Q: The target is preprotein translocase subunit SecA from Bacillaceae, possibly just one domain: MFAVHFFEKKNLLLSQLLNRVPTEGEDLKIKGRKAKVTSVTNVDEKIVHVQVVVETVTKSKFVVDNAKKKKK

The starting antibody Fv is: VH: EVQLVESGGGLVQPGGSLRLSCAASGYDIEVFIMNWVRQAPGKGLEWMGWINTYTGTTIYADSVKGRFTFSLDTSKSTAYLQMNSLRAEDTAVYYCARNDLYLNLAYWGQGTLVTVSS VL: DIQMTQSPSSLSASVGDRVTITCKASQNVSSYLAWYQQKPGKAPKALIYSASKLQSGVPYRFSGSGSGTDFTLTISSLQPEDFATYYCQQYYDVPLTFGQGTKVEIK

Backbone model:
């Protein structure tokens, strides 16, 4: 069992005990959001830090429309 | 700052039931595991188990397995301990405790006393 | 299960004394060992994690050492606020287990 800490940059997203360690490039869901593992660092035999990139644009067309509105 | 506040303790008869609450503030309760620890009067500390707030799974110490249930209401930022079939030996102060990134129990509530007596 | 045995069960000491408390695990726990301080009527307070690392806000007179099965908590110069019960705890494997405690009393 591993203590896995999920970070987006310096922000801790999740700190949980898991039976396996995620691998680099793996797709995950964290708190209902899609994330991709960008790196895995073994701090020691039980503690693992996992860097992820979380998909923050679930409404990309809407975000583009807002950007056009702000130009006015 | 991280704060944990237990409540719901009191006097209950043997065979009775009681639900304790652990209100968490200063962090997102879903991020960390929540532990329950108890201490009988004049005695040492006993780890009772934890709830994994990501998977919803639980681990119980043998002394409470089958009688106690951990649960979580994330909308209220509160963990619960349901105690059933209470016995005199369950008389204790009950704590919730949260680990730090190094897995030690860094944050503790103030505790709530449960007395099981006729 | 991993049993944790503390020595001594209690001790009497004077302000300024060097106090040493030992903790022995029944199995190798590597450095997954913590120390807690508890005063009467209060919740435990974290002192040491990873066997030797000081929790934030804890005075430097507290130190921890050891790995594997044998661990020591040292208070280099006992202060009036240090009269309390001290617990070691392994967090290497479930169930998490505590030592039985060491009560430090005023002489």
């Amino acid at each position: 069992m591993f203590a896995v800490h999920f970070f987006e940059k310096k922000n801790l997203l999740l700190s949980q005990l898991l039976n396996r360690v995620p691998t680099e490039g793996e797709d995950l869901k964290i708190k209902g959001r899609k994330a991709k593992v960008t790196s895995v660092t073994n701090v020691d035999e039980k503690i693992v830090h996992v860097q992820v990139v979380v998909e923050t644009v679930t409404k990309s067309k809407f975000v583009v429309d807002n950007a056009k509105k702000k130009k006015k | 700052e991280v704060q944990l506040v237990e409540s719901g303790g009191g006097l209950v008869q043997p065979g009775g039931s009681l639900r304790l609450s652990c209100a968490a503030s200063g962090y997102d309760i879903e991020v960390f595991i929540m532990n329950w620890v108890r201490q009988a009067p004049g005695k040492g500390l006993e780890w009772m188990g934890w709830i994994n707030t990501y998977t919803g799974t639980t681990i119980y110490a043998d002394s409470v397995k089958g009688r106690f249930t951990f649960s979580l209401d994330t909308s209220k930022s509160t963990a619960y301990l349901q105690m059933n079939s209470l016995r005199a030996e369950d008389t204790a102060v009950y704590y919730c405790a949260r680990n730090d990134l190094y897995l030690n129990l860094a944050y503790w509530g103030q505790g709530t006393l449960v007395t099981v007596s006729s | 299960d991993i049993q944790m045995t503390q020595s001594p069960s209690s001790l009497s000491a004077s302000v300024g004394d060097r106090v040493t408390i030992t903790c022995k695990a029944s199995q190798n726990v590597s450095s997954y060992l913590a120390w807690y301080q508890q005063k009467p009527g209060k919740a435990p307070k974290a002192l040491i994690y990873s066997a030797s690392k000081l929790q934030s806000g804890v005075p430097y007179r507290f130190s921890g050492s050891g790995s594997g099965t044998d661990f020591t908590l040292t208070i280099s110069s006992l202060q009036p606020e240090d009269f309390a019960t001290y617990y070691c705890q392994q967090y290497y494997d479930v169930p998490l287990t505590f030592g039985q405690g060491t009560k430090v009393e005023i002489k």

A: All structures and changes in binding here come from computation, not measurement.

Q: Take H:V31A with H:Y102R, numbering sequentially along the heavy (H:) and light (L:) chains and leaving target residues unprefixed. H:V31, in CDR-H1, rests against L12, L13 and L14 and makes backbone hydrogen bonds to S15 and Q16. H:Y102, in CDR-H3, grazes I47. What happens?

A: The pair is predicted to be harmless, and the start remains the working design. Alanine loses the leucine contacts but keeps the backbone bonds, while arginine still only grazes I47. Those bonds may matter more than valine's packing.

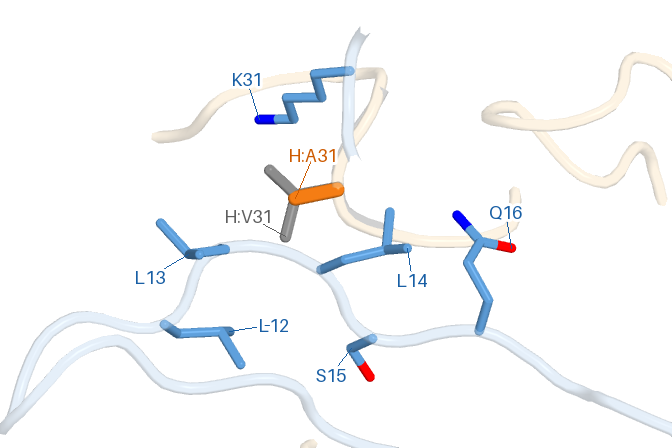
H:V31A beside L12 to Q16 and K31, with the old side chain gray, the new one orange and target residues blue. In every panel, a dashed line is a polar contact in that particular model; a bond that most other predictions lack is treated as absent in the text.

Q: H:L101, in CDR-H3, lies against H5 and L12, and its backbone bonds to H5. What about H:L101S?

A: Predicted binding hardly moves, so the swap is not kept. Serine retains the backbone bond but loses the packing. H:Y102 settles against A3, K46 and I47 as H:L103 leaves A3 and I47, so the loop may compensate by rearranging.

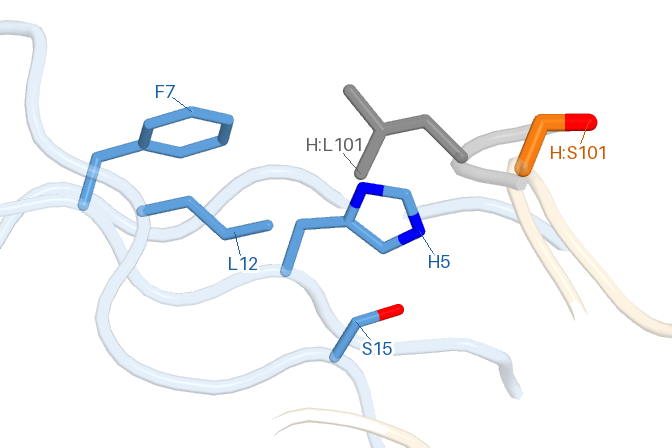
H:L101S with H5, F7, L12 and S15.

Q: And H:V31Y, where valine meets the leucines L12 to L14?

A: It is predicted to diminish binding and is dropped. The variant has no reliable placement on the target. A large ring may not fit where the backbones approach so closely.

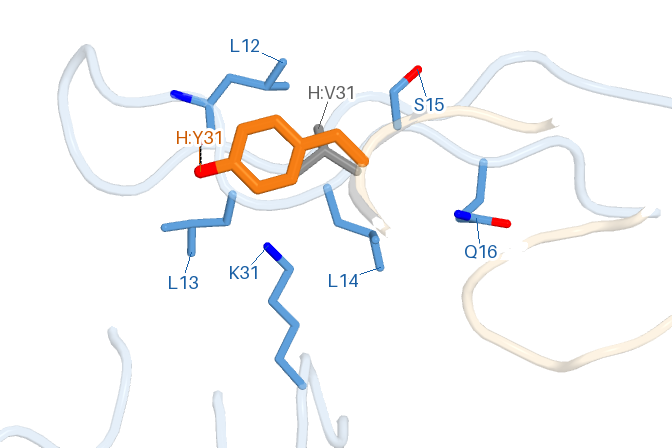
H:V31Y with L12 to Q16 and K31.

Q: L:Y32, in CDR-L1, lies along D44, E45 and K46, hydrogen bonding to D44 and the K46 backbone. How does L:Y32E fare?

A: It is predicted to destabilize the complex severely and is discarded. No trustworthy pose emerges. Glutamate removes the ring and would bring a negative charge near D44 and E45, both plausible costs.

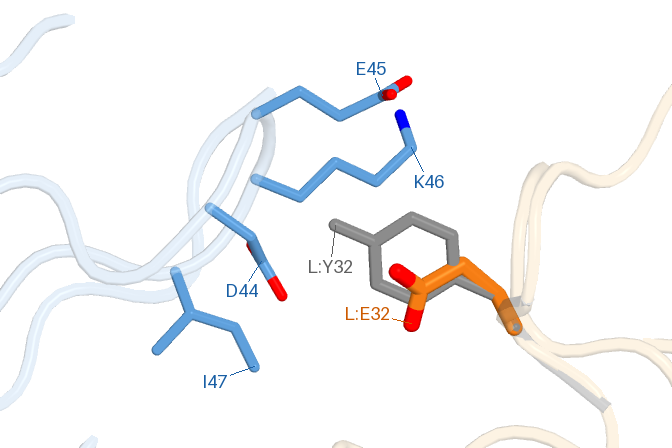
L:Y32E, laid onto the earlier design's pose, with D44 to I47.

Q: What about L:Y32F, at that same tyrosine along D44 to K46?

A: This swap is predicted to be harmful, so tyrosine stays. Phenylalanine touches the same residues but loses the hydrogen bonds. Since it lacks only the hydroxyl, that group appears to contribute.

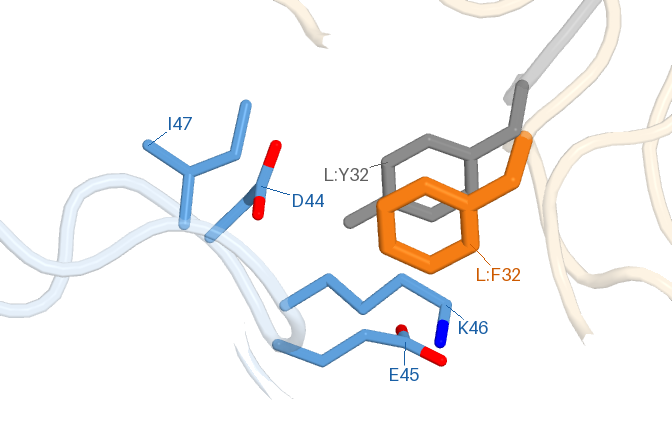
L:Y32F with D44 to I47.

Q: Next come H:F32Y and L:Y32L together. H:F32, in CDR-H1, touches L12 and S15, while L:Y32 holds the D44 to K46 loop. The result?

A: Together they are predicted to diminish binding, and neither is kept. The pose is too uncertain to read contacts from. Leucine lacks tyrosine's ring and hydroxyl, which could explain the loss, but the heavy-chain swap may share the blame.

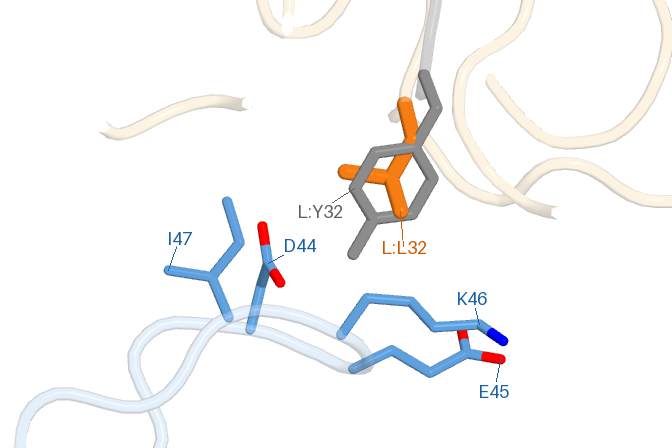
L:Y32L with D44 to I47.

Q: H:T53, in CDR-H2, only brushes Q16. What does H:T53L do?

A: It is predicted to be harmless but brings no gain, and is left out. Leucine finds no lasting target contact, suggesting this side chain is peripheral.

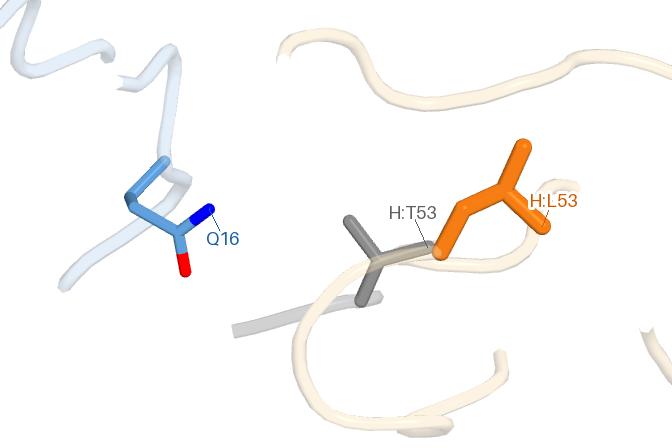
H:T53L with Q16.

Q: L:Y92, in CDR-L3, hydrogen bonds to E45, leans on K46 and bonds to K46 through its own backbone. How about L:Y92D?

A: Binding is predicted to stay about level, and the working design stands. Aspartate keeps the backbone bond and forms a salt bridge with K46, which may offset the lost packing and E45 bond.

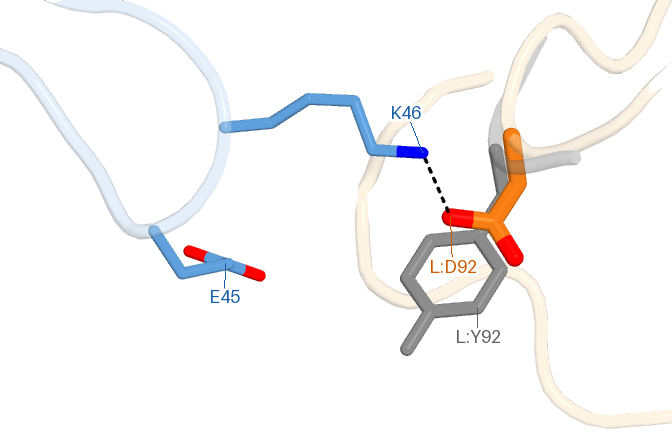
L:Y92D with E45 and K46.

Q: Now H:V31T with H:T57N. The valine sits against L12 to L14, bonded to S15 and Q16, and H:T57, in CDR-H2, has no consistent target contact. What follows?

A: The pair is predicted to boost binding, and both enter the working design. Threonine keeps L12, L14 and the S15 bond, gives up L13 and Q16, and adds a hydrogen bond to K31. Asparagine makes no stable contact. A valine-sized side chain with a hydroxyl plausibly suits leucines bordered by a lysine, though neither swap is tested alone.

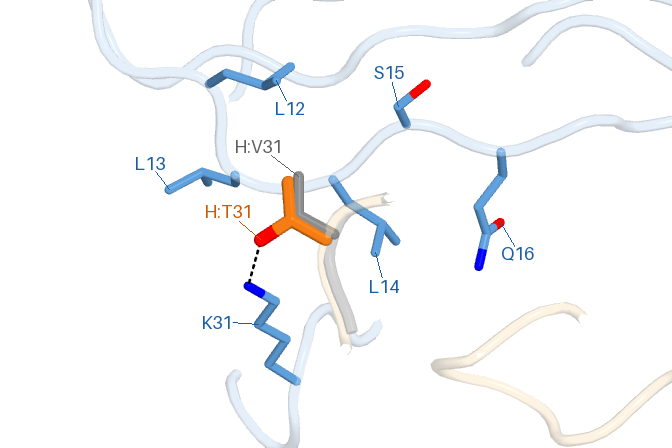
H:V31T with L12 to Q16 and K31.

Q: What about H:T31V with H:L101I? The threonine touches L12 and L14 and bonds to S15 and K31, while H:L101 bonds to H5 and touches H5 and L12.

A: They are predicted to destabilize the complex and are set aside. Valine regains L13 but loses the K31 bond, and isoleucine holds H5 but loses L12. H:Y54 also loses its contact with I30 and its bond to the K29 backbone. This fits a useful threonine hydroxyl, but either swap could be responsible.

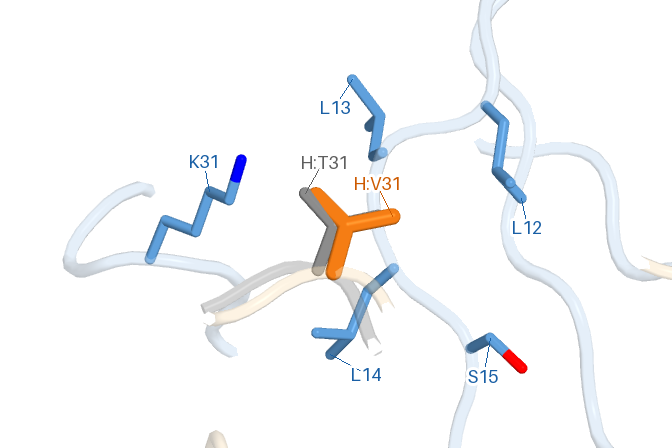
H:T31V with L12 to S15 and K31.

Q: L:S30, in CDR-L1, makes glancing contact with E45. How does L:S30Y do?

A: The prediction is that it diminishes binding, so serine stays. Tyrosine rests against E45, while H:Y54 loses contact with I30. The bulkier ring may shift the antibody, but the contacts offer no clear explanation.

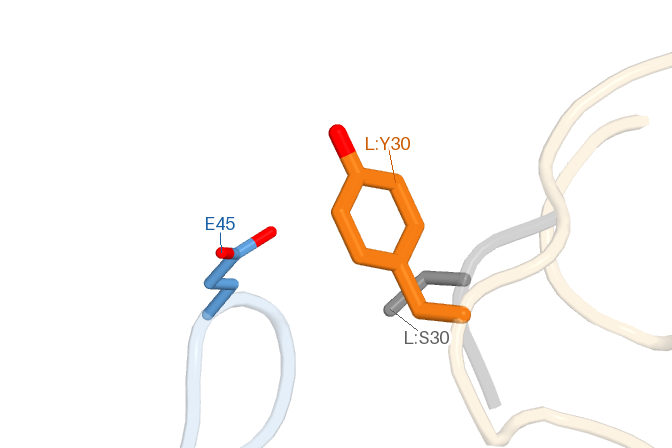
L:S30Y with E45.

Q: And L:Y32T, replacing the tyrosine that spans D44 to K46?

A: It is predicted to be very harmful and is dropped. Threonine scarcely reaches K46, and new Q16 contacts from H:E30 and H:N52 do not make up for it. A hydroxyl seems insufficient without the ring's reach and surface.

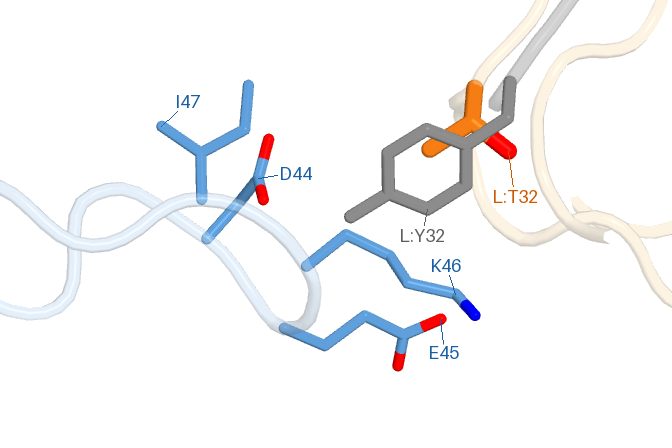
L:Y32T with D44 to I47.

Q: H:D28, in CDR-H1, forms a salt bridge with K31, and H:L103, in CDR-H3, nestles against A3 and I47. What do H:D28R and H:L103I do together?

A: They are predicted to diminish binding sharply, and neither carries forward. The variant cannot be placed with confidence. Arginine would face K31 with a like charge, and isoleucine's branching could disturb the hydrophobic fit, but the effects cannot be separated.

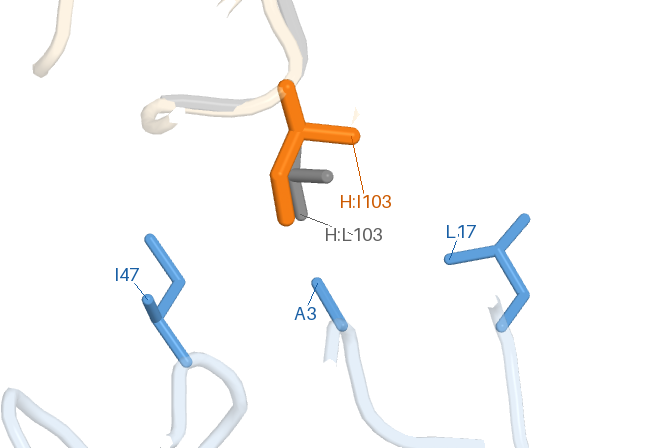
H:L103I with A3, L17 and I47.

Q: H:T55, in CDR-H2, lightly touches Q16. What about H:T55Q?

A: It is predicted to stabilize the complex and joins the working design. Glutamine has no persistent target contact, so the contacts do not explain the gain.

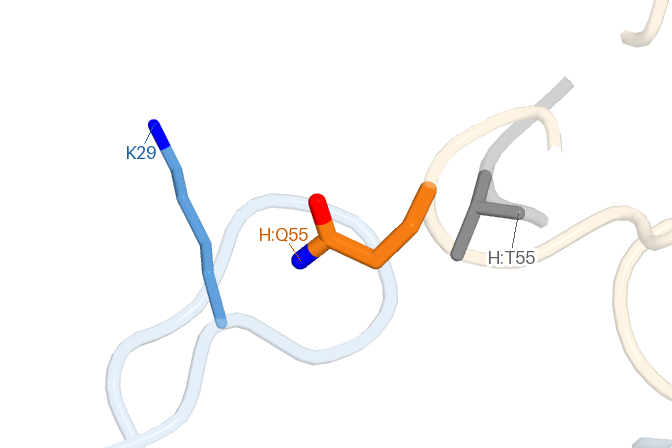
H:T55Q with K29, the old binder laid onto the new pose.

Q: Consider H:L103Y with L:S30R. The leucine sits against A3 and I47, and the serine just brushes E45. How do they fare?

A: The combination is predicted to be harmful and is not kept. Tyrosine touches A3, H5 and L17 and hydrogen bonds to S15 and Q16, while arginine forms a salt bridge with E45. However, the I47 contact goes, as does H:T53's backbone bond to Q16. The new polar contacts may not repay the cost of shedding water, and either swap could be at fault.

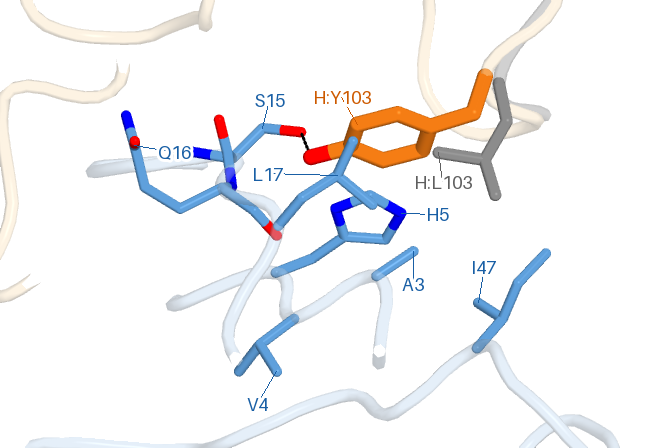
H:L103Y with A3 to H5, S15 to L17 and I47.

Q: H:I33, in CDR-H1, lies against Q16 and L17. What does H:I33R do?

A: It is predicted to be helpful and is kept. Arginine touches L17, presumably through its long aliphatic stem, and forms no salt bridge with the target. H:N52 trades a bond to the L17 backbone for one to Q16, and H:L101 gains F7. H:W50 loses M1, and H:T53 loses its Q16 bond. The benefit may come from this resettling of neighbors.

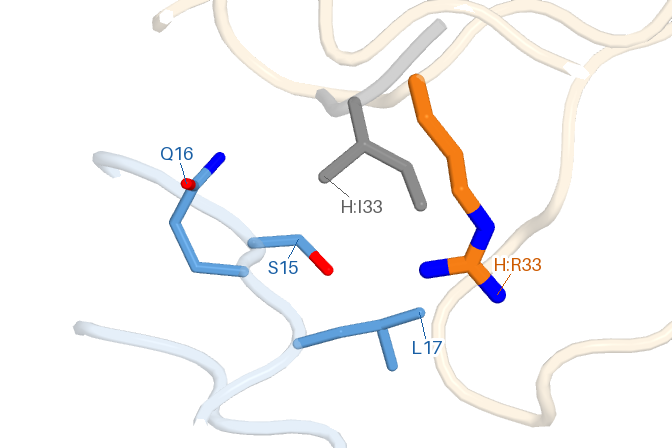
H:I33R with S15, Q16 and L17.

Q: Which design is best overall?

A: The one carrying H:V31T, H:I33R, H:T55Q and H:T57N, with the light chain unchanged. It is predicted to bind far better than the start, with a confidently modelled interface: VH: EVQLVESGGGLVQPGGSLRLSCAASGYDIETFRMNWVRQAPGKGLEWMGWINTYQGNTIYADSVKGRFTFSLDTSKSTAYLQMNSLRAEDTAVYYCARNDLYLNLAYWGQGTLVTVSS VL: DIQMTQSPSSLSASVGDRVTITCKASQNVSSYLAWYQQKPGKAPKALIYSASKLQSGVPYRFSGSGSGTDFTLTISSLQPEDFATYYCQQYYDVPLTFGQGTKVEIK

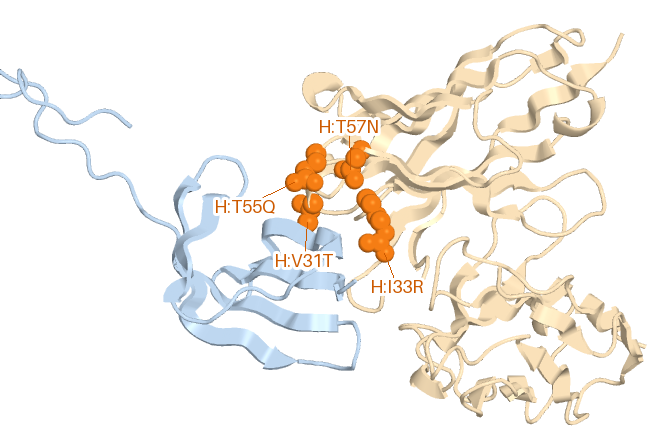
The final complex, with the target pale blue, the binder pale orange and side chains that differ from the start as orange spheres.

Q: What does this target want from a binder?

A: The predictions most clearly favor tyrosine at L:32, with both ring and hydroxyl engaging the D44 to K46 loop. Along the L12 to L17 strand, they favor a compact residue at H:31 that preserves the S15 backbone bond, with threonine also reaching K31. Arginine suits H:33 and glutamine H:55, perhaps indirectly.

The best design also keeps an acid at H:28 facing K31, aromatics at H:32, H:50 and H:54 along the strand, and leucines at H:101 and H:103 against H5, F7, L12, A3 and I47. Support for these is weaker, since most are changed only in pairs or not at all. H:53, H:101 and L:92 each tolerate a quite different side chain.

The predictions argue against replacing L:Y32, putting a large ring at H:31 or L:30 and, less certainly, reversing the charge at H:28 or altering H:L103. They also caution that added contacts alone need not mean better binding.